Engineer: The target is 5-carboxymethyl-2-hydroxymuconate delta-isomerase from Pseudomonadota: MPHFITECTDNIRQQAQLPALFAQVSLLLAGSGLFPLGGIRSRAHWIDTWQMADGRHEYAFVHMTLKIGHGRTPDQLQPVMNDLFALIKTHFAPLMAERYLALSLAVEELPEVLNFKQNNVHALFRKD

The starting binder is a nanobody: ELQLVESGGGLVQAGGSLTVSCAASGRVSRIIVTAWSRQAPGKERELVAGISSEGRIHYADTVKGRFTISRDNAKNTLYLQMNSLKPEDTAMYYCAALAYRESNPSAPRLYWGQGTQVTVSG

Where do they meet?

Analyst: Mainly on two helical stretches of the target, around Gln24 to Ser32 and Asn82 to Thr90. Numbered sequentially, without an antibody scheme, the binder sets CDR2 near target Ala30 and Ser32, while CDR1 and CDR3 reach both stretches. Every structure and outcome here is computed, not measured.

Engineer: What does His58→Phe do in CDR2?

Analyst: It is far superior by the score and becomes the baseline. Histidine lies against target Ala30 and Pro36, whereas phenylalanine covers Ala30, Gly31 and Leu37. A nonpolar ring probably suits this hydrophobic patch better. Binder Leu47 also picks up target Leu27, while binder Ile32 leaves target Asp83.

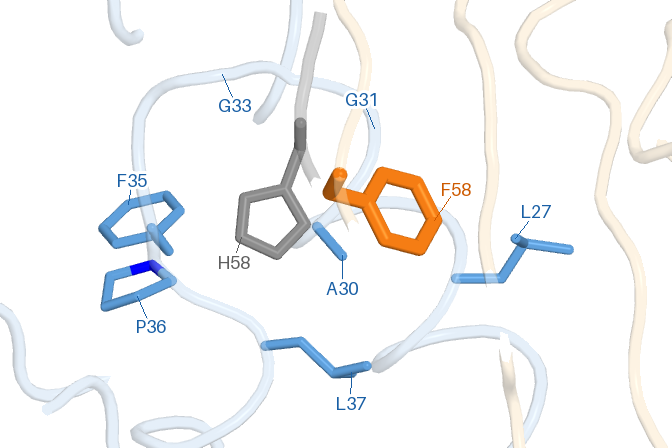
His58→Phe, with the old side chain gray, the new one orange, and target residues including Ala30, Gly31 and Leu37 blue. These views use one predicted model apiece and draw its polar contacts as dashes; the discussion ignores those that don't recur across predictions.

Engineer: How about Phe58→Arg with Leu110→Gln in CDR3?

Analyst: That candidate is inferior by the score. Arginine hydrogen-bonds to the backbone of target Gly33 and keeps Leu37, but gives up Ala30 and Gly31. Glutamine retains target Gln24 and adds Leu27. Losing the ring may outweigh the new contacts, though the two mutations aren't separated.

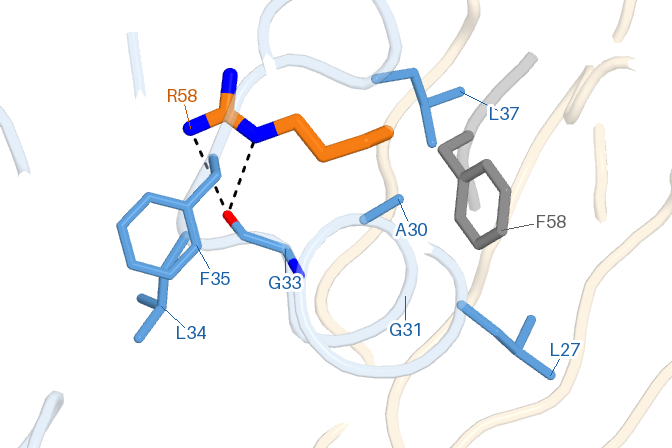
Phe58→Arg beside target Ala30, Gly31, Gly33 and Leu37.

Engineer: And Ala35→Trp, Arg56→His and Tyr100→Asn, one in each CDR?

Analyst: Far inferior by the score, with no reliable placement of the binder. In the baseline, Ala35 and Arg56 only graze the target, while Tyr100 hydrogen-bonds to target Asp83 and rests against Ala86. Crowding by tryptophan or loss of the tyrosine could be responsible.

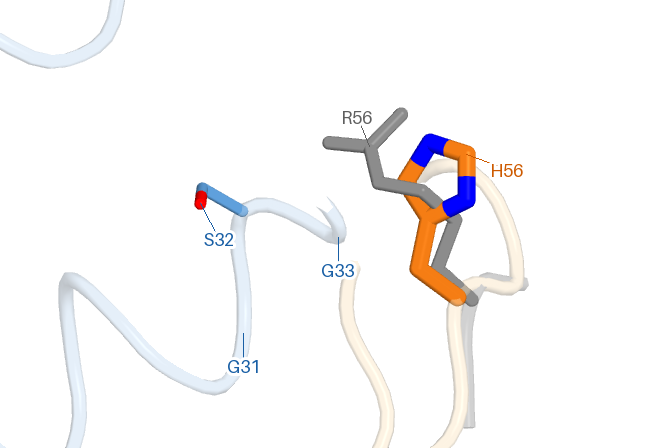
Arg56→His, laid onto the baseline pose, near target Gly31, Ser32 and Gly33.

Engineer: What if Arg56→His comes with Ser52→Leu and Tyr59→Phe, all in CDR2?

Analyst: By the score, this is also far inferior, and its pose is uncertain. The original residues only brush target Gly31 to Gly33 and Leu37, so lost contacts explain little. Both candidates carrying His56 fare badly, but neither isolates it.

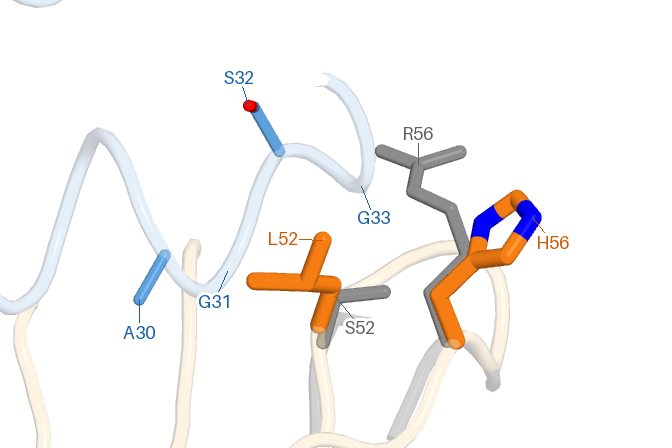
Arg56→His and Ser52→Leu, superimposed on the baseline pose, beside target Ala30 to Gly33.

Engineer: What about Tyr100→Val and Pro108→Ala in CDR3?

Analyst: The pair is far inferior by the score and yields no dependable pose. The tyrosine and proline together cover target Asp83, Ala86 and Leu87. Shrinking both plausibly leaves too little surface against that helix and removes the tyrosine's hydrogen bond.

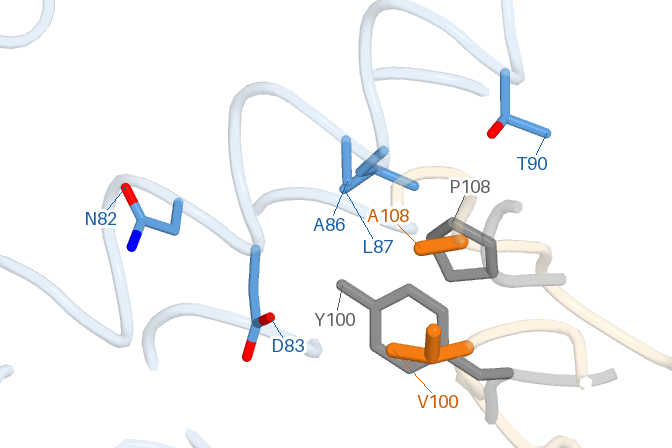
Pro108→Ala and Tyr100→Val with target Asp83, Ala86 and Leu87.

Engineer: How do Arg56→Asn, Glu102→Ala and Arg109→Val fare?

Analyst: They are superior by the score, and all three enter the baseline. Where arginine only skimmed the surface, Asn56 hydrogen-bonds to the backbone of target Gly31 and Ser32 and sits against Gly33. In CDR3, position 102 has no lasting contact either way, and Val109 just reaches target Thr90. A short amide matching exposed backbone is the likeliest explanation, though Asn56 isn't assessed alone.

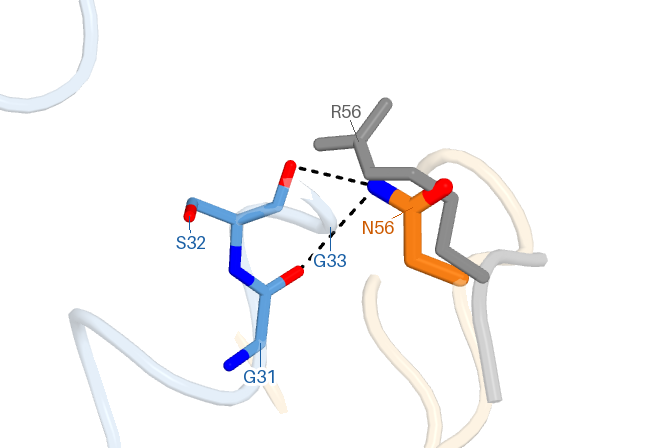
Arg56→Asn next to target Gly31, Ser32 and Gly33.

Engineer: And Tyr100→Phe with Ser106→Gly?

Analyst: This candidate comes out inferior by the score. Phenylalanine still lies against target Asp83 and Ala86, but lacks the hydroxyl that bonds to the aspartate. Binder position 106 lightly touches target Ala86 and Thr90 in both versions. That suggests the hydroxyl matters, although glycine could also loosen CDR3.

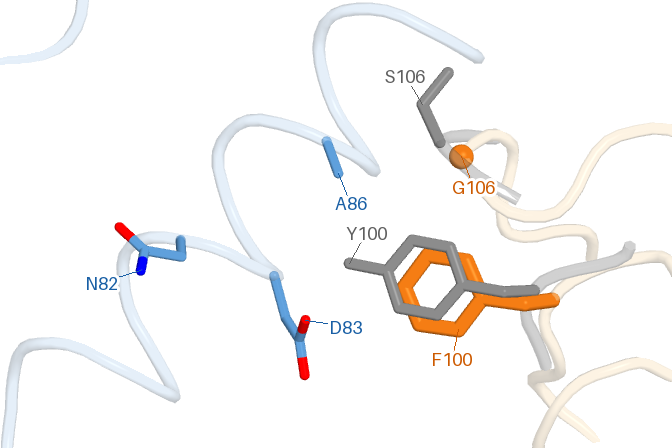
Tyr100→Phe and Ser106→Gly near target Asn82, Asp83 and Ala86.

Engineer: What happens with Ser52→Gly, Asn56→Gly and Tyr100→Leu?

Analyst: The result is inferior by the score. In this baseline, both Ser52 and Asn56 hydrogen-bond to the target backbone around Gly31, and the glycines keep only faint contact there. Leu100 has no stable contact with the target. Hydrogen bonds disappear on both sides of the site, so the cost may be shared.

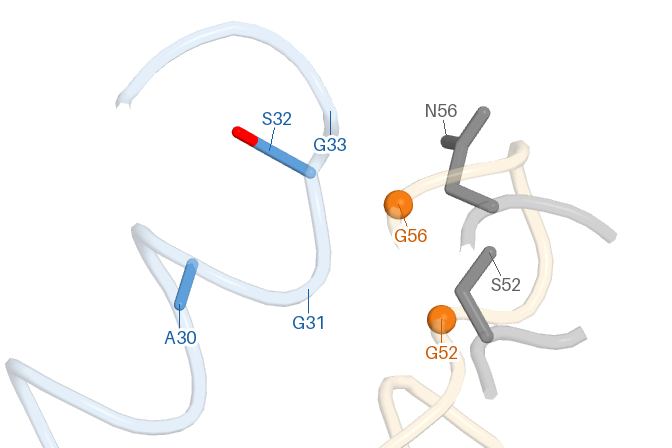
Asn56→Gly and Ser52→Gly opposite target Ala30 to Gly33.

Engineer: How about Ala35→Leu and Phe58→Met?

Analyst: Far inferior by the score, and the binder can't be placed with confidence. Methionine is hydrophobic but lacks the flat ring that covers target Ala30, Gly31 and Leu37. Leucine adds bulk where alanine just meets target Leu27. Either might spoil the fit.

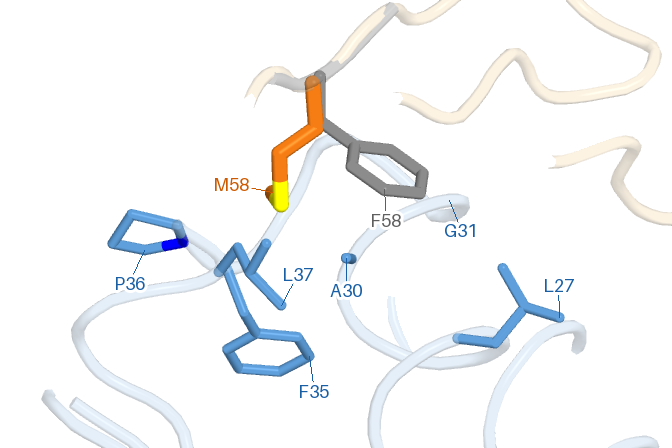
Phe58→Met, overlaid on the baseline pose, among target Leu27, Ala30, Gly31 and Leu37.

Engineer: What does Leu110→Val do alone?

Analyst: It is about level by the score, so the baseline keeps leucine. Both side chains meet target Gln24, and binder Leu98 gains contact with target Leu27. The shorter branched residue seems sufficient here.

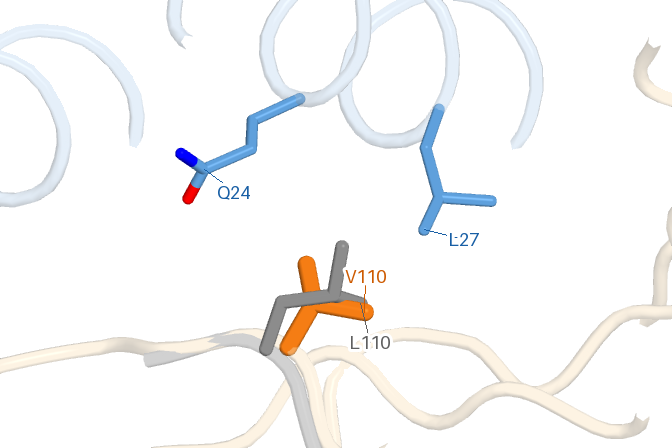
Leu110→Val beside target Gln24 and Leu27.

Engineer: And Tyr59→Met, Tyr100→Lys and Pro108→Leu?

Analyst: By the score, that combination is inferior. Lys100 forms a salt bridge with target Asp83, but binder Arg30 loses its own, and the tyrosine's packing goes. Leu108 adds contact with target Asp83 and a backbone hydrogen bond to Thr90. Binder position 59 still only grazes target Leu37, which binder Phe58 now leaves. The lysine may simply displace an existing charge partner.

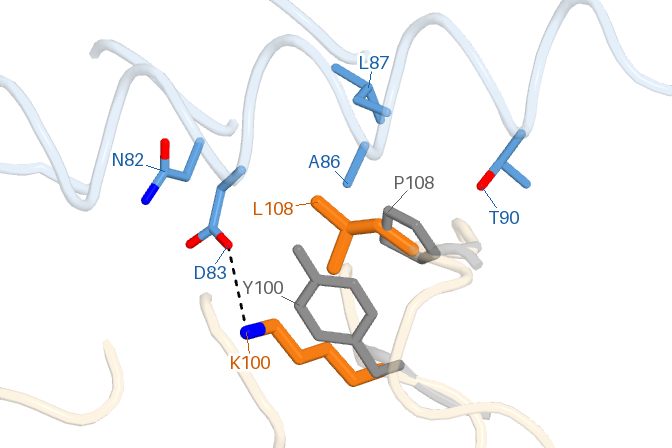
Pro108→Leu and Tyr100→Lys with target Asp83, Ala86, Leu87 and Thr90.

Engineer: What about Val33→Tyr in CDR1?

Analyst: That single mutation is far inferior by the score, leaving no trustworthy pose. Valine sits against target Leu27, probably in a space too tight for a large aromatic side chain.

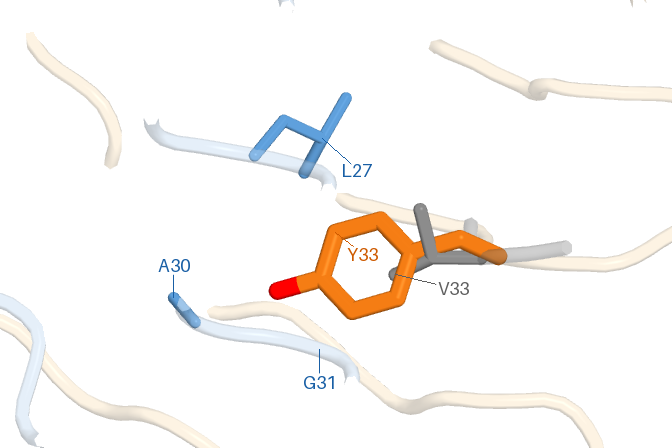
Val33→Tyr, placed on the baseline pose, near target Leu27, Ala30 and Gly31.

Engineer: How does Tyr100→Trp compare?

Analyst: It is far inferior by the score. Tryptophan stays against target Asp83 and Ala86 but loses the hydrogen bond. Added contacts from binder Pro108 to target Thr90 and binder Leu110 to target Leu27 don't compensate. The phenylalanine candidate loses the same bond and suffers less, so the larger ring may carry its own cost.

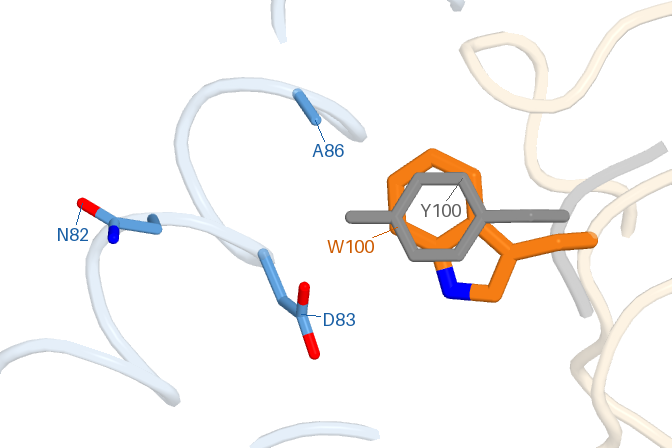
Tyr100→Trp facing target Asn82, Asp83 and Ala86.

Engineer: And Phe58→Ile with Ala107→Arg?

Analyst: Together they are far inferior by the score. Isoleucine keeps target Ala30 and Leu37 but misses Gly31, and binder Leu47 loses target Leu27 and Leu37. In CDR3, arginine hardly meets target Thr90, where alanine nestled. Binder framework residues Asp61 and Lys64 gain contacts near the target's C-terminus, apparently a poor trade for central packing.

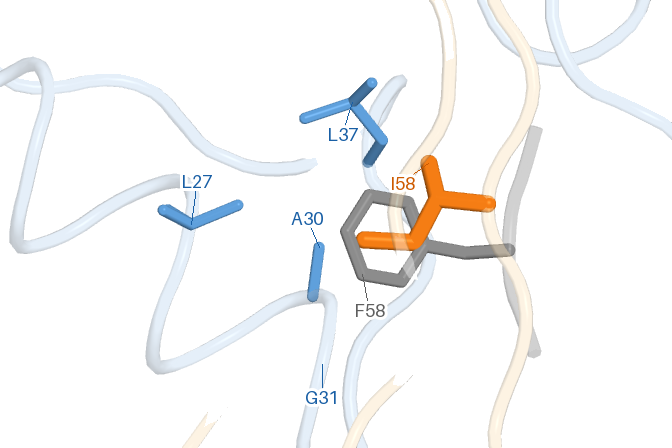
Phe58→Ile among target Leu27, Ala30, Gly31 and Leu37.

Engineer: What do Arg101→Pro and Pro108→Val do in CDR3?

Analyst: This candidate is superior by the score and becomes the baseline. Val108 preserves the contacts with target Ala86 and Leu87 and adds a backbone hydrogen bond to Thr90, as leucine did there. Unlike proline, both have a backbone NH to donate. Binder Ile32 also regains target Asp83. Binder position 101 has no persistent contact before or after, but proline there might contribute by shaping the loop.

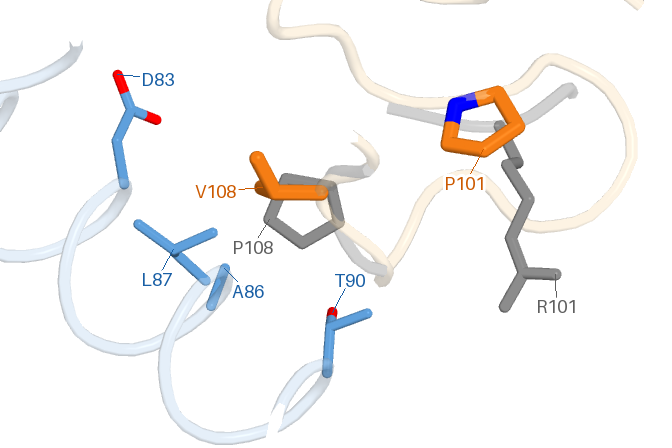
Pro108→Val and Arg101→Pro with target Asp83, Ala86, Leu87 and Thr90.

Engineer: How about Phe58→Met, Val108→Phe and Leu110→Tyr?

Analyst: Far inferior by the score, with no convincing pose. The candidate removes a ring that now spans target Leu27, Ala30, Gly31 and Leu37, and adds rings where smaller residues meet target Ala86, Leu87 and Gln24. Lost packing and crowding are both plausible.

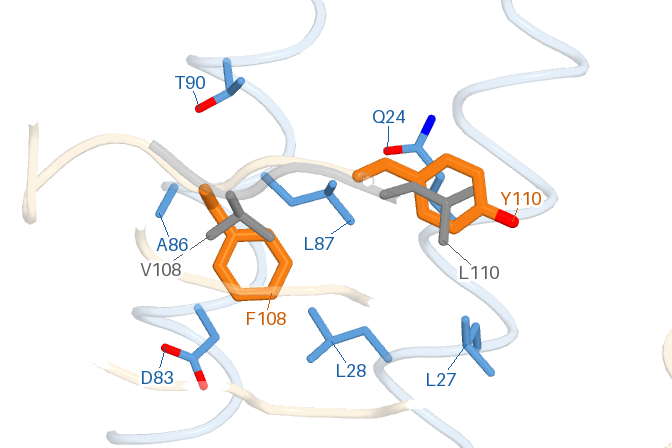
Val108→Phe and Leu110→Tyr near target Gln24, Leu27, Ala86 and Leu87.

Engineer: What does Leu110→Ile do?

Analyst: By the score it is essentially tied, and leucine stays. Isoleucine makes the same contact with target Gln24, suggesting that the exact branching matters little.

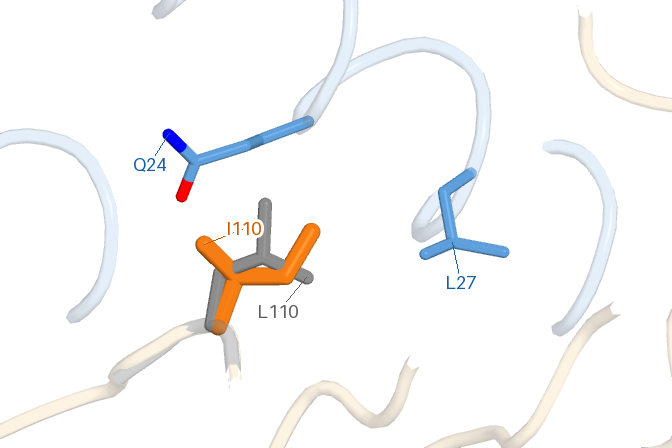
Leu110→Ile alongside target Gln24 and Leu27.

Engineer: And Ile32→Glu, Ser52→Asp and Tyr59→Glu?

Analyst: The set is far inferior by the score, and no pose is reliable. Judging from the baseline, it puts negative charges beside target Asp83, the Gly31 backbone and Leu37, respectively. Repulsion and the cost of burying charge are reasonable suspects, but no one mutation can be blamed.

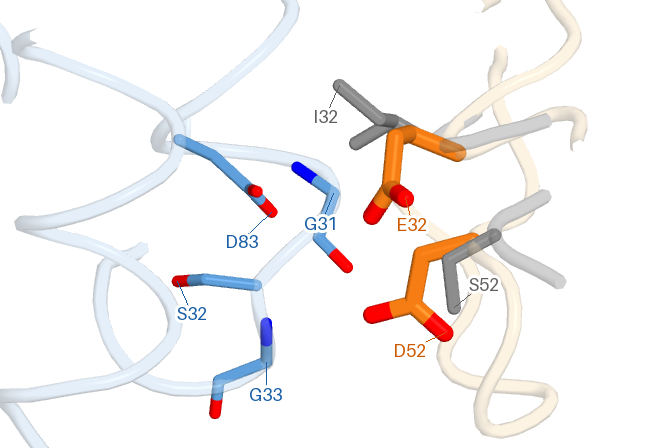
Ser52→Asp and Ile32→Glu, mapped onto the baseline pose, with target Gly31 to Gly33 and Asp83.

Engineer: Which design is best overall?

Analyst: The one carrying Arg56→Asn, His58→Phe, Arg101→Pro, Glu102→Ala, Pro108→Val and Arg109→Val. It is far superior to the start by the score, and its interface is predicted with confidence.

Its sequence is: ELQLVESGGGLVQAGGSLTVSCAASGRVSRIIVTAWSRQAPGKERELVAGISSEGNIFYADTVKGRFTISRDNAKNTLYLQMNSLKPEDTAMYYCAALAYPASNPSAVVLYWGQGTQVTVSG

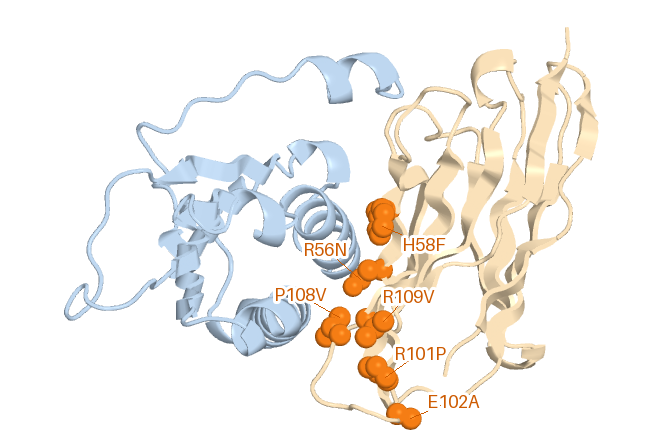
The final complex, with the target pale blue, the binder pale orange, and side chains that differ from the start as orange spheres.

Engineer: So what does this target want from a binder?

Analyst: The predictions favor phenylalanine at binder position 58, covering target Leu27, Ala30, Gly31 and Leu37, with binder Leu47 and a compact Val33 alongside. They also favor short, neutral polar residues, Ser52 and Asn56, bonding to the target backbone around Gly31.

On the other helix, they favor binder Tyr100, whose ring and hydroxyl both engage target Asp83, while binder Arg30 supplies the salt bridge. Binder Ala107 and Val108 fit against target Ala86, Leu87 and Thr90, with a backbone hydrogen bond from the valine. Binder position 110 accepts leucine, valine or isoleucine.

The predictions disfavor replacing Phe58 or Tyr100 and putting a large ring at binder position 33. Bulk at 35 and acidic residues at 32, 52 and 59 also look worth avoiding, though that evidence comes only from combined mutations.